Side-chain replacements in a nanobody against a FeoA domain protein

The target is a FeoA domain protein from Eubacteriales.

Target sequence: MPLLLAETGTSYTIVRICGSEKIKHYLESLGFIAGTAIVVVSKFNDYFLVNVKGSRIGIGREMAKRVIIR

Starting nanobody (VHH), numbered sequentially along the chain: EVQLVESGGGLVQPGGSLTLSCAASGFISSSDILAWYRQAPGKKRELVAAIYGPGNIFYMDSVKGRFTISRDNAKNSVYLQMNSLRAEDTAVYYCARFRLYNLDDPSWGQGTLVTVSS

Computed backbone of the complex, before any changes:
């Protein structure tokens, strides 16, 4: 499912990144890699605060639409 | 807020087709996220399909190529075309609407039962 629709506080696993190679490279450089655990810490209007690989990272809605989780 | 009413469920044989409809009682913004979920007996509710932006449509892996989600903004409606139905598609199907700026408080329909059986 898209990360956009994730429940806050629940742990998911990253399945894939959708979009251009530019989007994939950007998100992968931040640690958004298939098989990695992710938790949405909070959602602020257009902004998602997530935990990935022990780091808190903020991404916008357009990027959260590209991250597919399970 | 907005009330959602699903329809189009029923009994169908394997390989058959159904179209689910979801009509909203009020305005649905073009920026709203529209989704279909399903819940089979003894299972957690799962996301089946969603329209969550321009060119942004999600399908769960098991329904890709068989199901098509669509929306008609003029009719405040969302649809799920279900083709090549299988026994594992048997569930109560729920329509959901998420407001773009309040994703933690979706509106839910009451559900429509789809039974795929010989």
């Amino acid at each position: 499912m898209p990360l956009l629709l994730a429940e806050t506080g629940t742990s998911y696993t990253i399945v894939r990144i959708c979009g251009s190679e530019k989007i994939k490279h950007y998100l992968e450089s931040l640690g958004f890699i298939a098989g990695t655990a992710i938790v949405v810490v909070s959602k602020f209007n257009d902004y998602f605060l997530v935990n990935v690989k022990g780091s808190r990272i903020g991404i916008g809605r357009e990027m959260a639409k590209r991250v597919i989780i399970r | 807020e907005v009330q959602l009413v699903e329809s189009g469920g029923g009994l169908v044989q394997p390989g058959g087709s159904l179209t689910l409809s979801c009509a909203a009682s009020g305005f649905i913004s073009s920026s709203d996220i529209l989704a279909w979920y399903r819940q089979a007996p003894g299972k957690k509710r799962e996301l089946v399909a969603a329209i969550y932006g321009p060119g942004n449509i999600f399908y769960m892996d098991s329904v890709k190529g068989r199901f098509t989600i669509s929306r008609d903004n003029a009719k405040n409606s969302v649809y799920l075309q279900m083709n090549s139905l299988r026994a594992e598609d048997t569930a109560v199907y729920y329509c959901a609407r998420f407001r773009l700026y309040n994703l933690d408080d979706p509106s839910w329909g009451q559900g429509t039962l789809v039974t795929v059986s010989s």

All structures and binding effects described here are computed, and none has been measured.

The first design carries Phe58→Leu in the nanobody's CDR2, and its predicted binding is weaker than that of the starting sequence, which is the initial baseline. Phe58 lies against Met1, Pro2 and Ile68 of the target. With leucine, no reliable model of the complex emerges. Leucine is hydrophobic too, so the loss may reflect the missing flat ring.

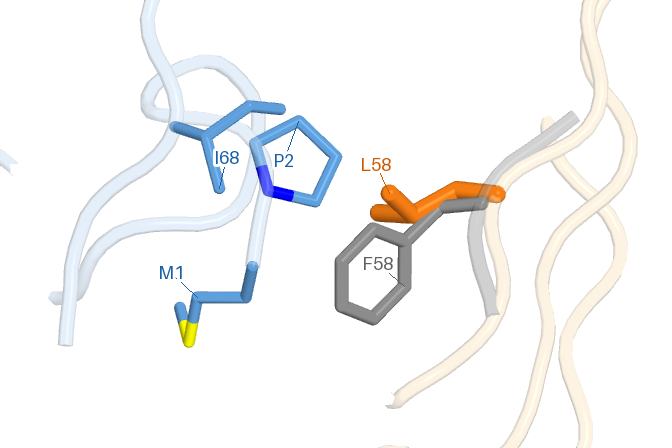
Phe58→Leu overlaid on the earlier pose, with the old side chain in gray, the new one in orange, and target Met1, Pro2 and Ile68 in blue. In every panel, a dashed line is a polar contact in that particular model; only those that persist from model to model count as bonds in the text.

Phe58→Tyr leaves predicted binding about the same. The ring still rests on target Met1 and Pro2, and the tyrosine adds a hydrogen bond to the Met1 backbone. However, the Ile68 contact disappears, as does a salt bridge from binder Asp104 to target Lys43. Gains and losses may cancel, and the baseline is unchanged.

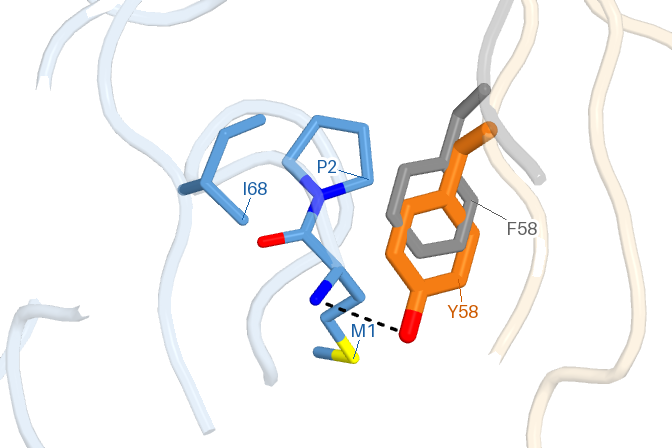
Phe58→Tyr beside target Met1, Pro2 and Ile68.

The calculation disfavors Phe58→Met. The ring that covered target Met1, Pro2 and Ile68 gives way to a flexible chain, and the nanobody cannot be placed with confidence. As with leucine, nonpolar character alone seems insufficient.

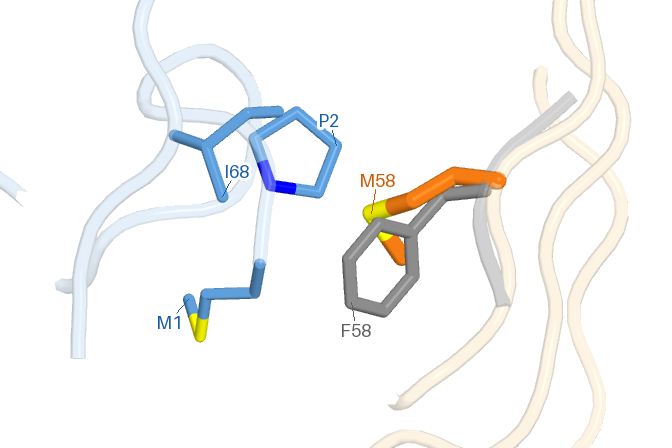
Phe58→Met overlaid on the earlier pose, near target Met1, Pro2 and Ile68.

With Leu103→Asp, in CDR3, predicted binding is weaker. Leu103 touches target Leu4 and Lys43. An aspartate could in principle pair with that lysine, but there is no dependable pose to support the idea. Putting a short, charged group beside Leu4 probably sacrifices useful hydrophobic contact.

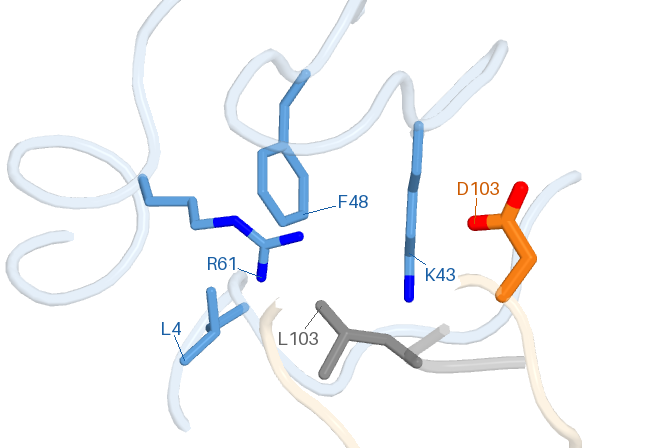
Leu103→Asp overlaid on the earlier pose, among target Leu4, Lys43, Phe48 and Arg61.

Asn56→Glu + Phe58→Tyr, both in CDR2, gives stronger predicted binding. Asn56 only grazes Lys65 and Arg66 on a target helix, whereas the longer glutamate lies along Lys65 and forms a salt bridge with it, despite the like charge of target Glu62 nearby. Tyr58 hydrogen-bonds to the backbone of target Met1 while covering Met1, Pro2 and Ile68. Elsewhere, binder Asp61 gains a salt bridge to target Arg16, and binder Asp104 a hydrogen bond to target Thr8. Since the tyrosine alone is neutral, the gain likely depends on Glu56, by itself or together with Tyr58. This design becomes the baseline.

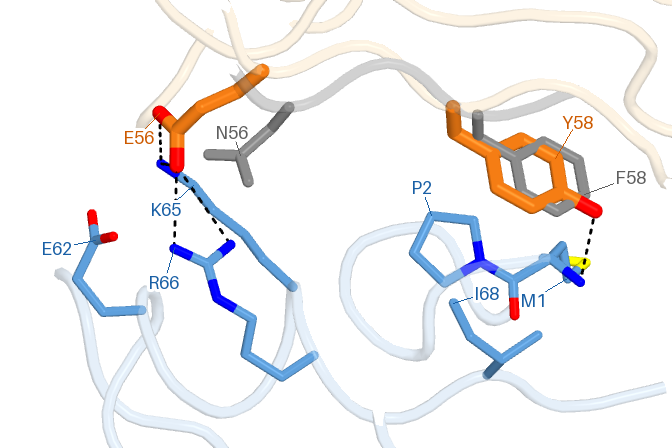
Asn56→Glu + Phe58→Tyr with target Met1, Pro2, Glu62, Lys65, Arg66 and Ile68.

Tyr58→Thr is strongly disfavored by the calculation. The binding geometry becomes uncertain, but threonine is presumably too short to cover target Met1, Pro2 and Ile68, or to put its hydroxyl where tyrosine's meets the Met1 backbone.

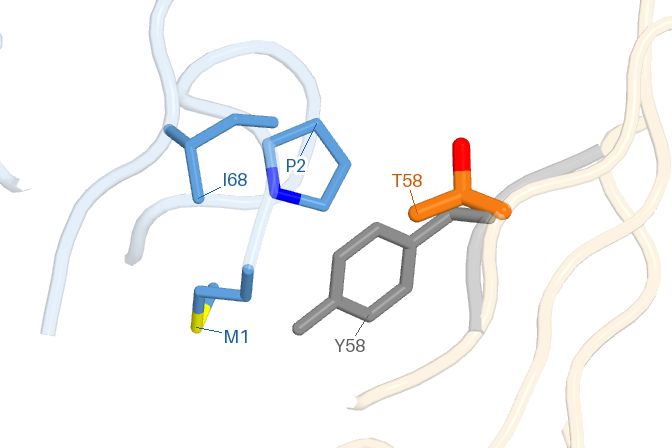
Tyr58→Thr overlaid on the earlier pose, near target Met1, Pro2 and Ile68.

The calculation favors Ile57→Ala, a replacement at the neighboring CDR2 position. Neither side chain has a persistent contact with the target. Elsewhere, binder Lys64 no longer sits close to the like-charged target Arg16, and binder Ile33 loses its packing against target Leu5. Relief of repulsion might contribute, but the contacts do not clearly explain the result. Ala57 joins Glu56 and Tyr58 in the baseline.

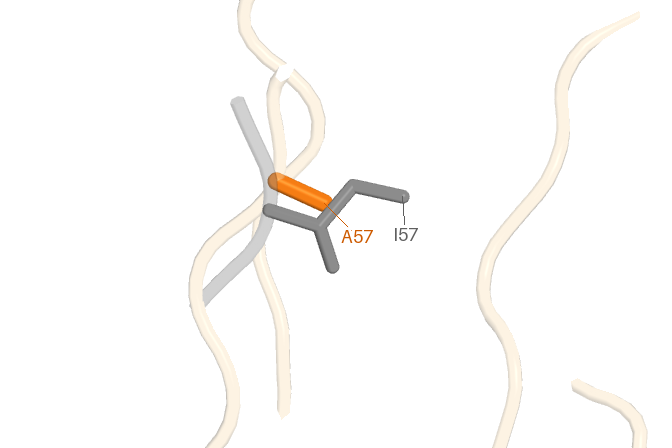
Ile57→Ala, with no target residue near enough to be drawn.

Predicted binding is weaker with Glu56→Asp. Aspartate keeps the salt bridge to target Lys65 and remains near target Glu62, but it loses the packing against Lys65. Binder Ile33 gains contact with target Leu4 without making up the difference. The comparison suggests that reach matters as well as charge, with glutamate's extra methylene letting it lie against the lysine.

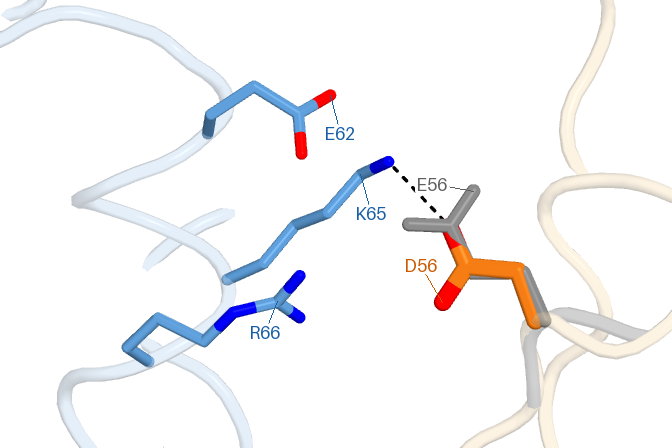
Glu56→Asp beside target Glu62, Lys65 and Arg66.

Tyr52→Asn, also in CDR2, makes predicted binding much weaker. In the baseline, Tyr52 rests against both Leu4 and Lys65 of the target. The asparagine design has no trustworthy pose, and a small polar amide probably cannot replace a ring spanning those residues.

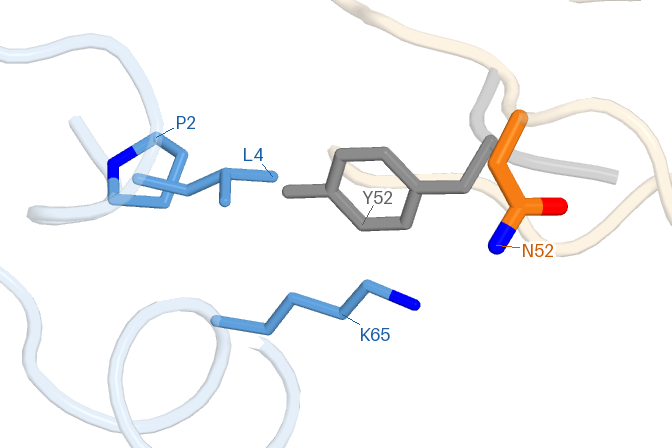
Tyr52→Asn overlaid on the earlier pose, near target Pro2, Leu4 and Lys65.

The design with Leu103→Glu is heavily disfavored by the calculation. The baseline leucine sits against target Leu4, while the glutamate design settles into no convincing arrangement. Together with the aspartate result, this suggests that a carboxylate of either length suits the site poorly, even with target Lys43 close by.

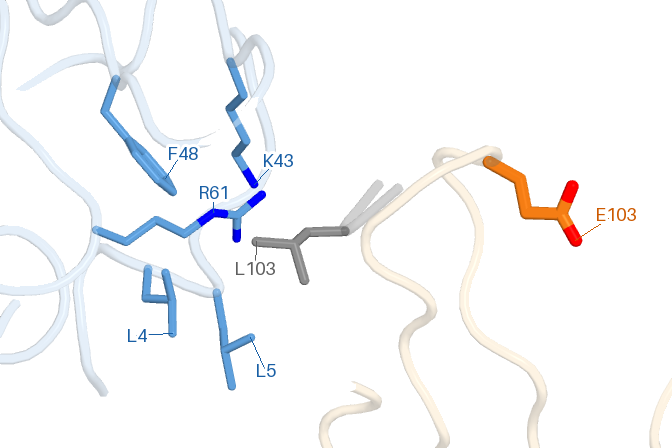
Leu103→Glu overlaid on the earlier pose, among target Leu4, Leu5, Lys43, Phe48 and Arg61.

For Leu103→Phe, predicted binding is also much weaker. The side chain facing target Leu4 stays hydrophobic, yet the complex can no longer be modelled reliably. Shape therefore seems to matter too, and a rigid ring may fit badly where branched leucine sits.

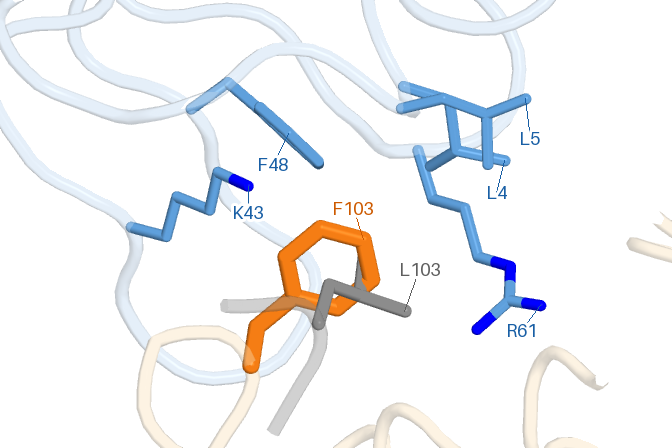
Leu103→Phe among target Leu4, Leu5, Lys43, Phe48 and Arg61.

Tyr58→Met weakens predicted binding greatly. Methionine has neither the ring that covers target Met1, Pro2 and Ile68 nor the hydroxyl that bonds to the Met1 backbone, and the resulting pose is uncertain. It falls short of both phenylalanine and tyrosine, which points to an aromatic preference.

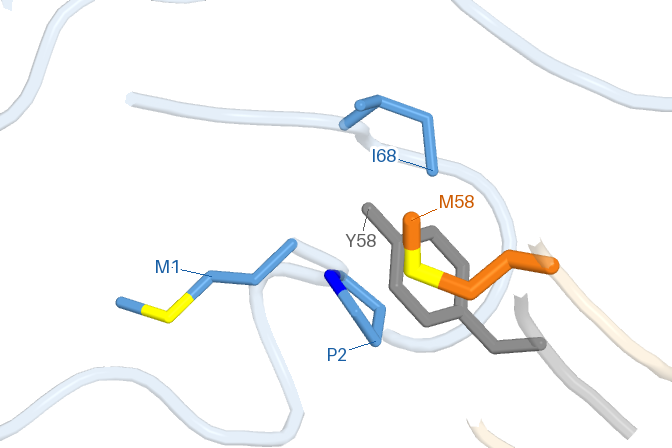
Tyr58→Met beside target Met1, Pro2 and Ile68.

Ile33→Val, in CDR1, makes no appreciable difference to predicted binding. The baseline isoleucine only brushes target Leu4 and Leu5, while valine settles against Leu5. The position appears to tolerate this small change in size, and the baseline keeps Ile33.

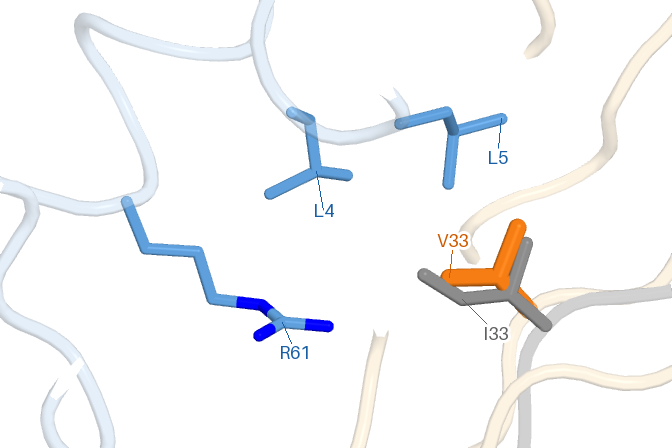
Ile33→Val beside target Leu4, Leu5 and Arg61.

Leu103→Tyr is disfavored by the calculation. The tyrosine keeps contact with target Leu4 and extends to Lys43 and Phe48. In addition, binder Ile33 meets target Leu4, and binder Glu56 gains a salt bridge to target Arg66. Against this, binder Lys64 again approaches target Arg16, and a backbone hydrogen bond from binder Leu100 to target Arg61 is lost. The ring may be accommodated only by shifting the interface, although the contacts do not settle the cause. A side chain that touches more of the target does not necessarily improve a design.

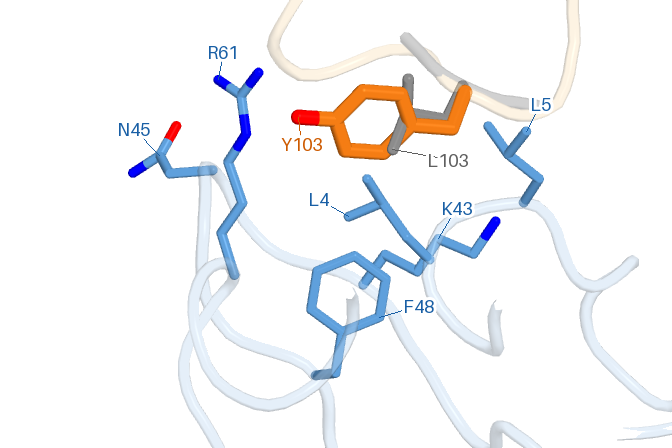
Leu103→Tyr among target Leu4, Leu5, Lys43, Asn45, Phe48 and Arg61.

With Pro54→Asp, in CDR2, predicted binding is much stronger. Proline makes no lasting contact with the target, whereas aspartate forms a salt bridge to Lys65. Binder Glu56 now pairs with target Arg66 as well as Lys65. The gain comes even though Asp54 lies near target Glu62 and binder Leu100 loses its backbone hydrogen bond to target Arg61. A plausible reading is that the acidic loop now complements the adjacent positive charges on the helix, and removing proline may also let the loop adjust. Asp54 is carried into the baseline.

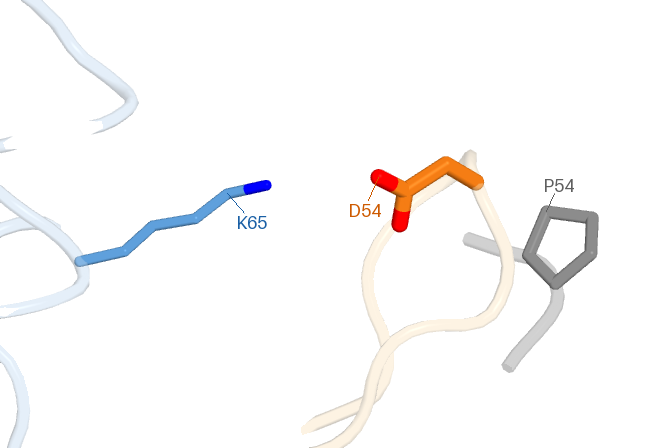
Pro54→Asp beside target Lys65, with the earlier binder overlaid on the new pose.

The calculation strongly disfavors Phe98→Asn in CDR3. Phenylalanine lies against target Leu5, which asparagine scarcely reaches. The likely cost is the loss of hydrophobic cover over that leucine.

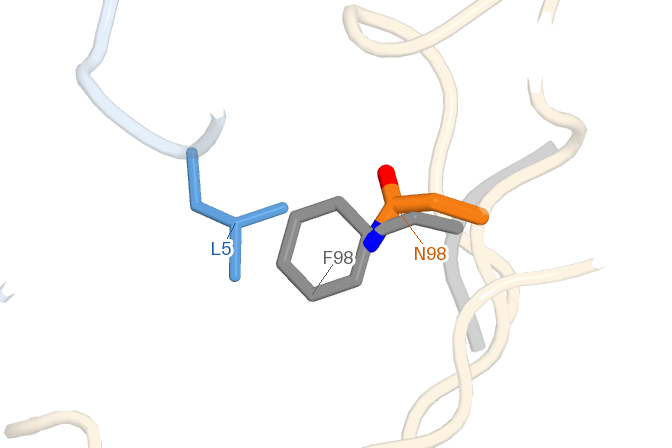
Phe98→Asn beside target Leu5.

The CDR3 pair Leu100→Glu + Leu103→Ile gives much weaker predicted binding. Leu100 leans on target Arg61. Glutamate trades that packing for a backbone hydrogen bond and forms no salt bridge, despite its opposite charge. Ile103 touches target Leu4 as leucine does. Lost packing at position 100 or altered branching at position 103 could be responsible, and this design cannot separate them.

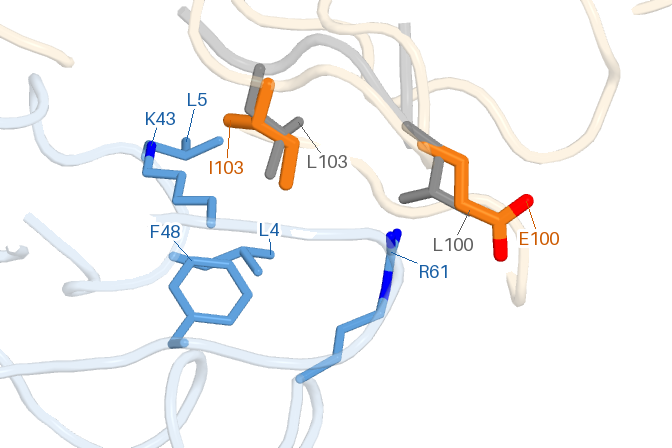
Leu100→Glu + Leu103→Ile among target Leu4, Leu5, Lys43, Phe48 and Arg61.

Predicted binding falls sharply with Tyr58→Ile. No well-defined complex is obtained, but a compact, branched side chain seems unable to reproduce the ring's contact with target Met1, Pro2 and Ile68, and it has no hydroxyl to offer the Met1 backbone.

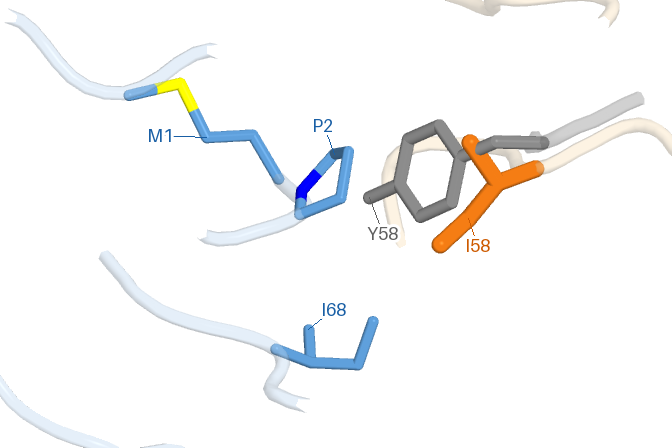
Tyr58→Ile beside target Met1, Pro2 and Ile68.

Tyr52→Lys + Tyr58→Phe is strongly disfavored by the calculation. The design removes the ring lying on target Leu4 and Lys65 and the hydroxyl bonded to target Met1, and it yields no credible pose. Lys52 is the likelier cause, since it would bring a positive charge toward Lys65 and the two rings at position 58 perform alike in the starting sequence. Neither replacement is tested alone in this baseline, however.

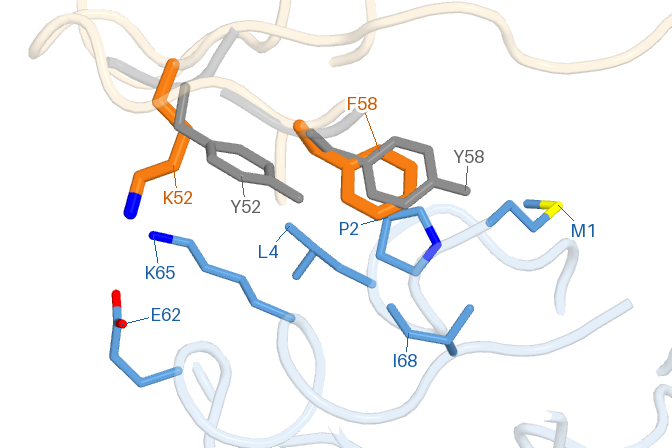
Tyr52→Lys + Tyr58→Phe overlaid on the earlier pose, with target Met1, Pro2, Leu4, Glu62, Lys65 and Ile68.

The best design of the series carries Pro54→Asp + Asn56→Glu + Ile57→Ala + Phe58→Tyr, all in CDR2. Its predicted binding is much stronger than that of the starting nanobody, and its interface is modelled with confidence.

Final sequence: EVQLVESGGGLVQPGGSLTLSCAASGFISSSDILAWYRQAPGKKRELVAAIYGDGEAYYMDSVKGRFTISRDNAKNSVYLQMNSLRAEDTAVYYCARFRLYNLDDPSWGQGTLVTVSS

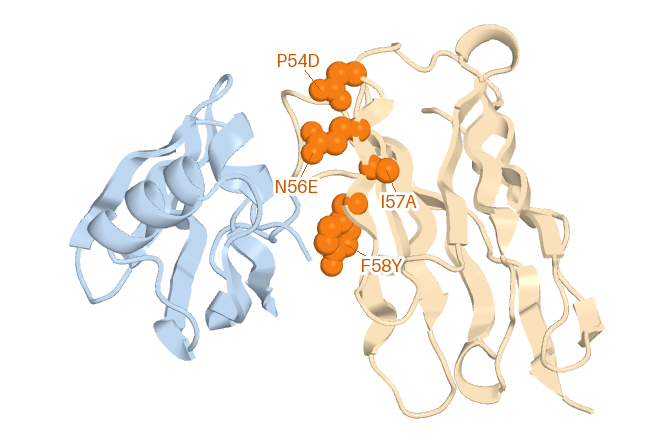
The whole final complex, with the target in pale blue, the binder in pale orange, and the side chains that differ from the start as orange spheres.

Against this target, the predictions favor a binder that combines acidic side chains facing Lys65 and Arg66 with well-fitted nonpolar cover over the N-terminal residues. Binder Asp54 and Glu56 supply the charge, apparently tolerating target Glu62 nearby, and glutamate is preferred to the shorter aspartate at position 56. Alanine is favored over isoleucine at position 57, for reasons that remain unclear.

For the cover, the calculation prefers an aromatic ring at binder position 58, over target Met1, Pro2 and Ile68. It also favors keeping Tyr52 against target Leu4 and Lys65, Phe98 against target Leu5, and Leu103 against target Leu4. Position 33 accepts isoleucine or valine. In the final model, framework Leu47 meets target Met1 and Pro2, and framework Asp61 pairs with target Arg16. From CDR3, Leu100 meets target Arg61, Tyr101 meets target Asn45, and Asp104 engages target Thr8 and Lys43. None of these supporting positions is tested individually.

The predictions argue against aliphatic or small polar side chains at position 58, against exchanging the rings at 52 and 98 for a small amide, and against acids or aromatic rings at 103. Added negative charge is favored where the original side chain makes little contact and a salt bridge is within reach, and it is disfavored in the designs where it displaces a packed leucine, even with a basic target residue close by.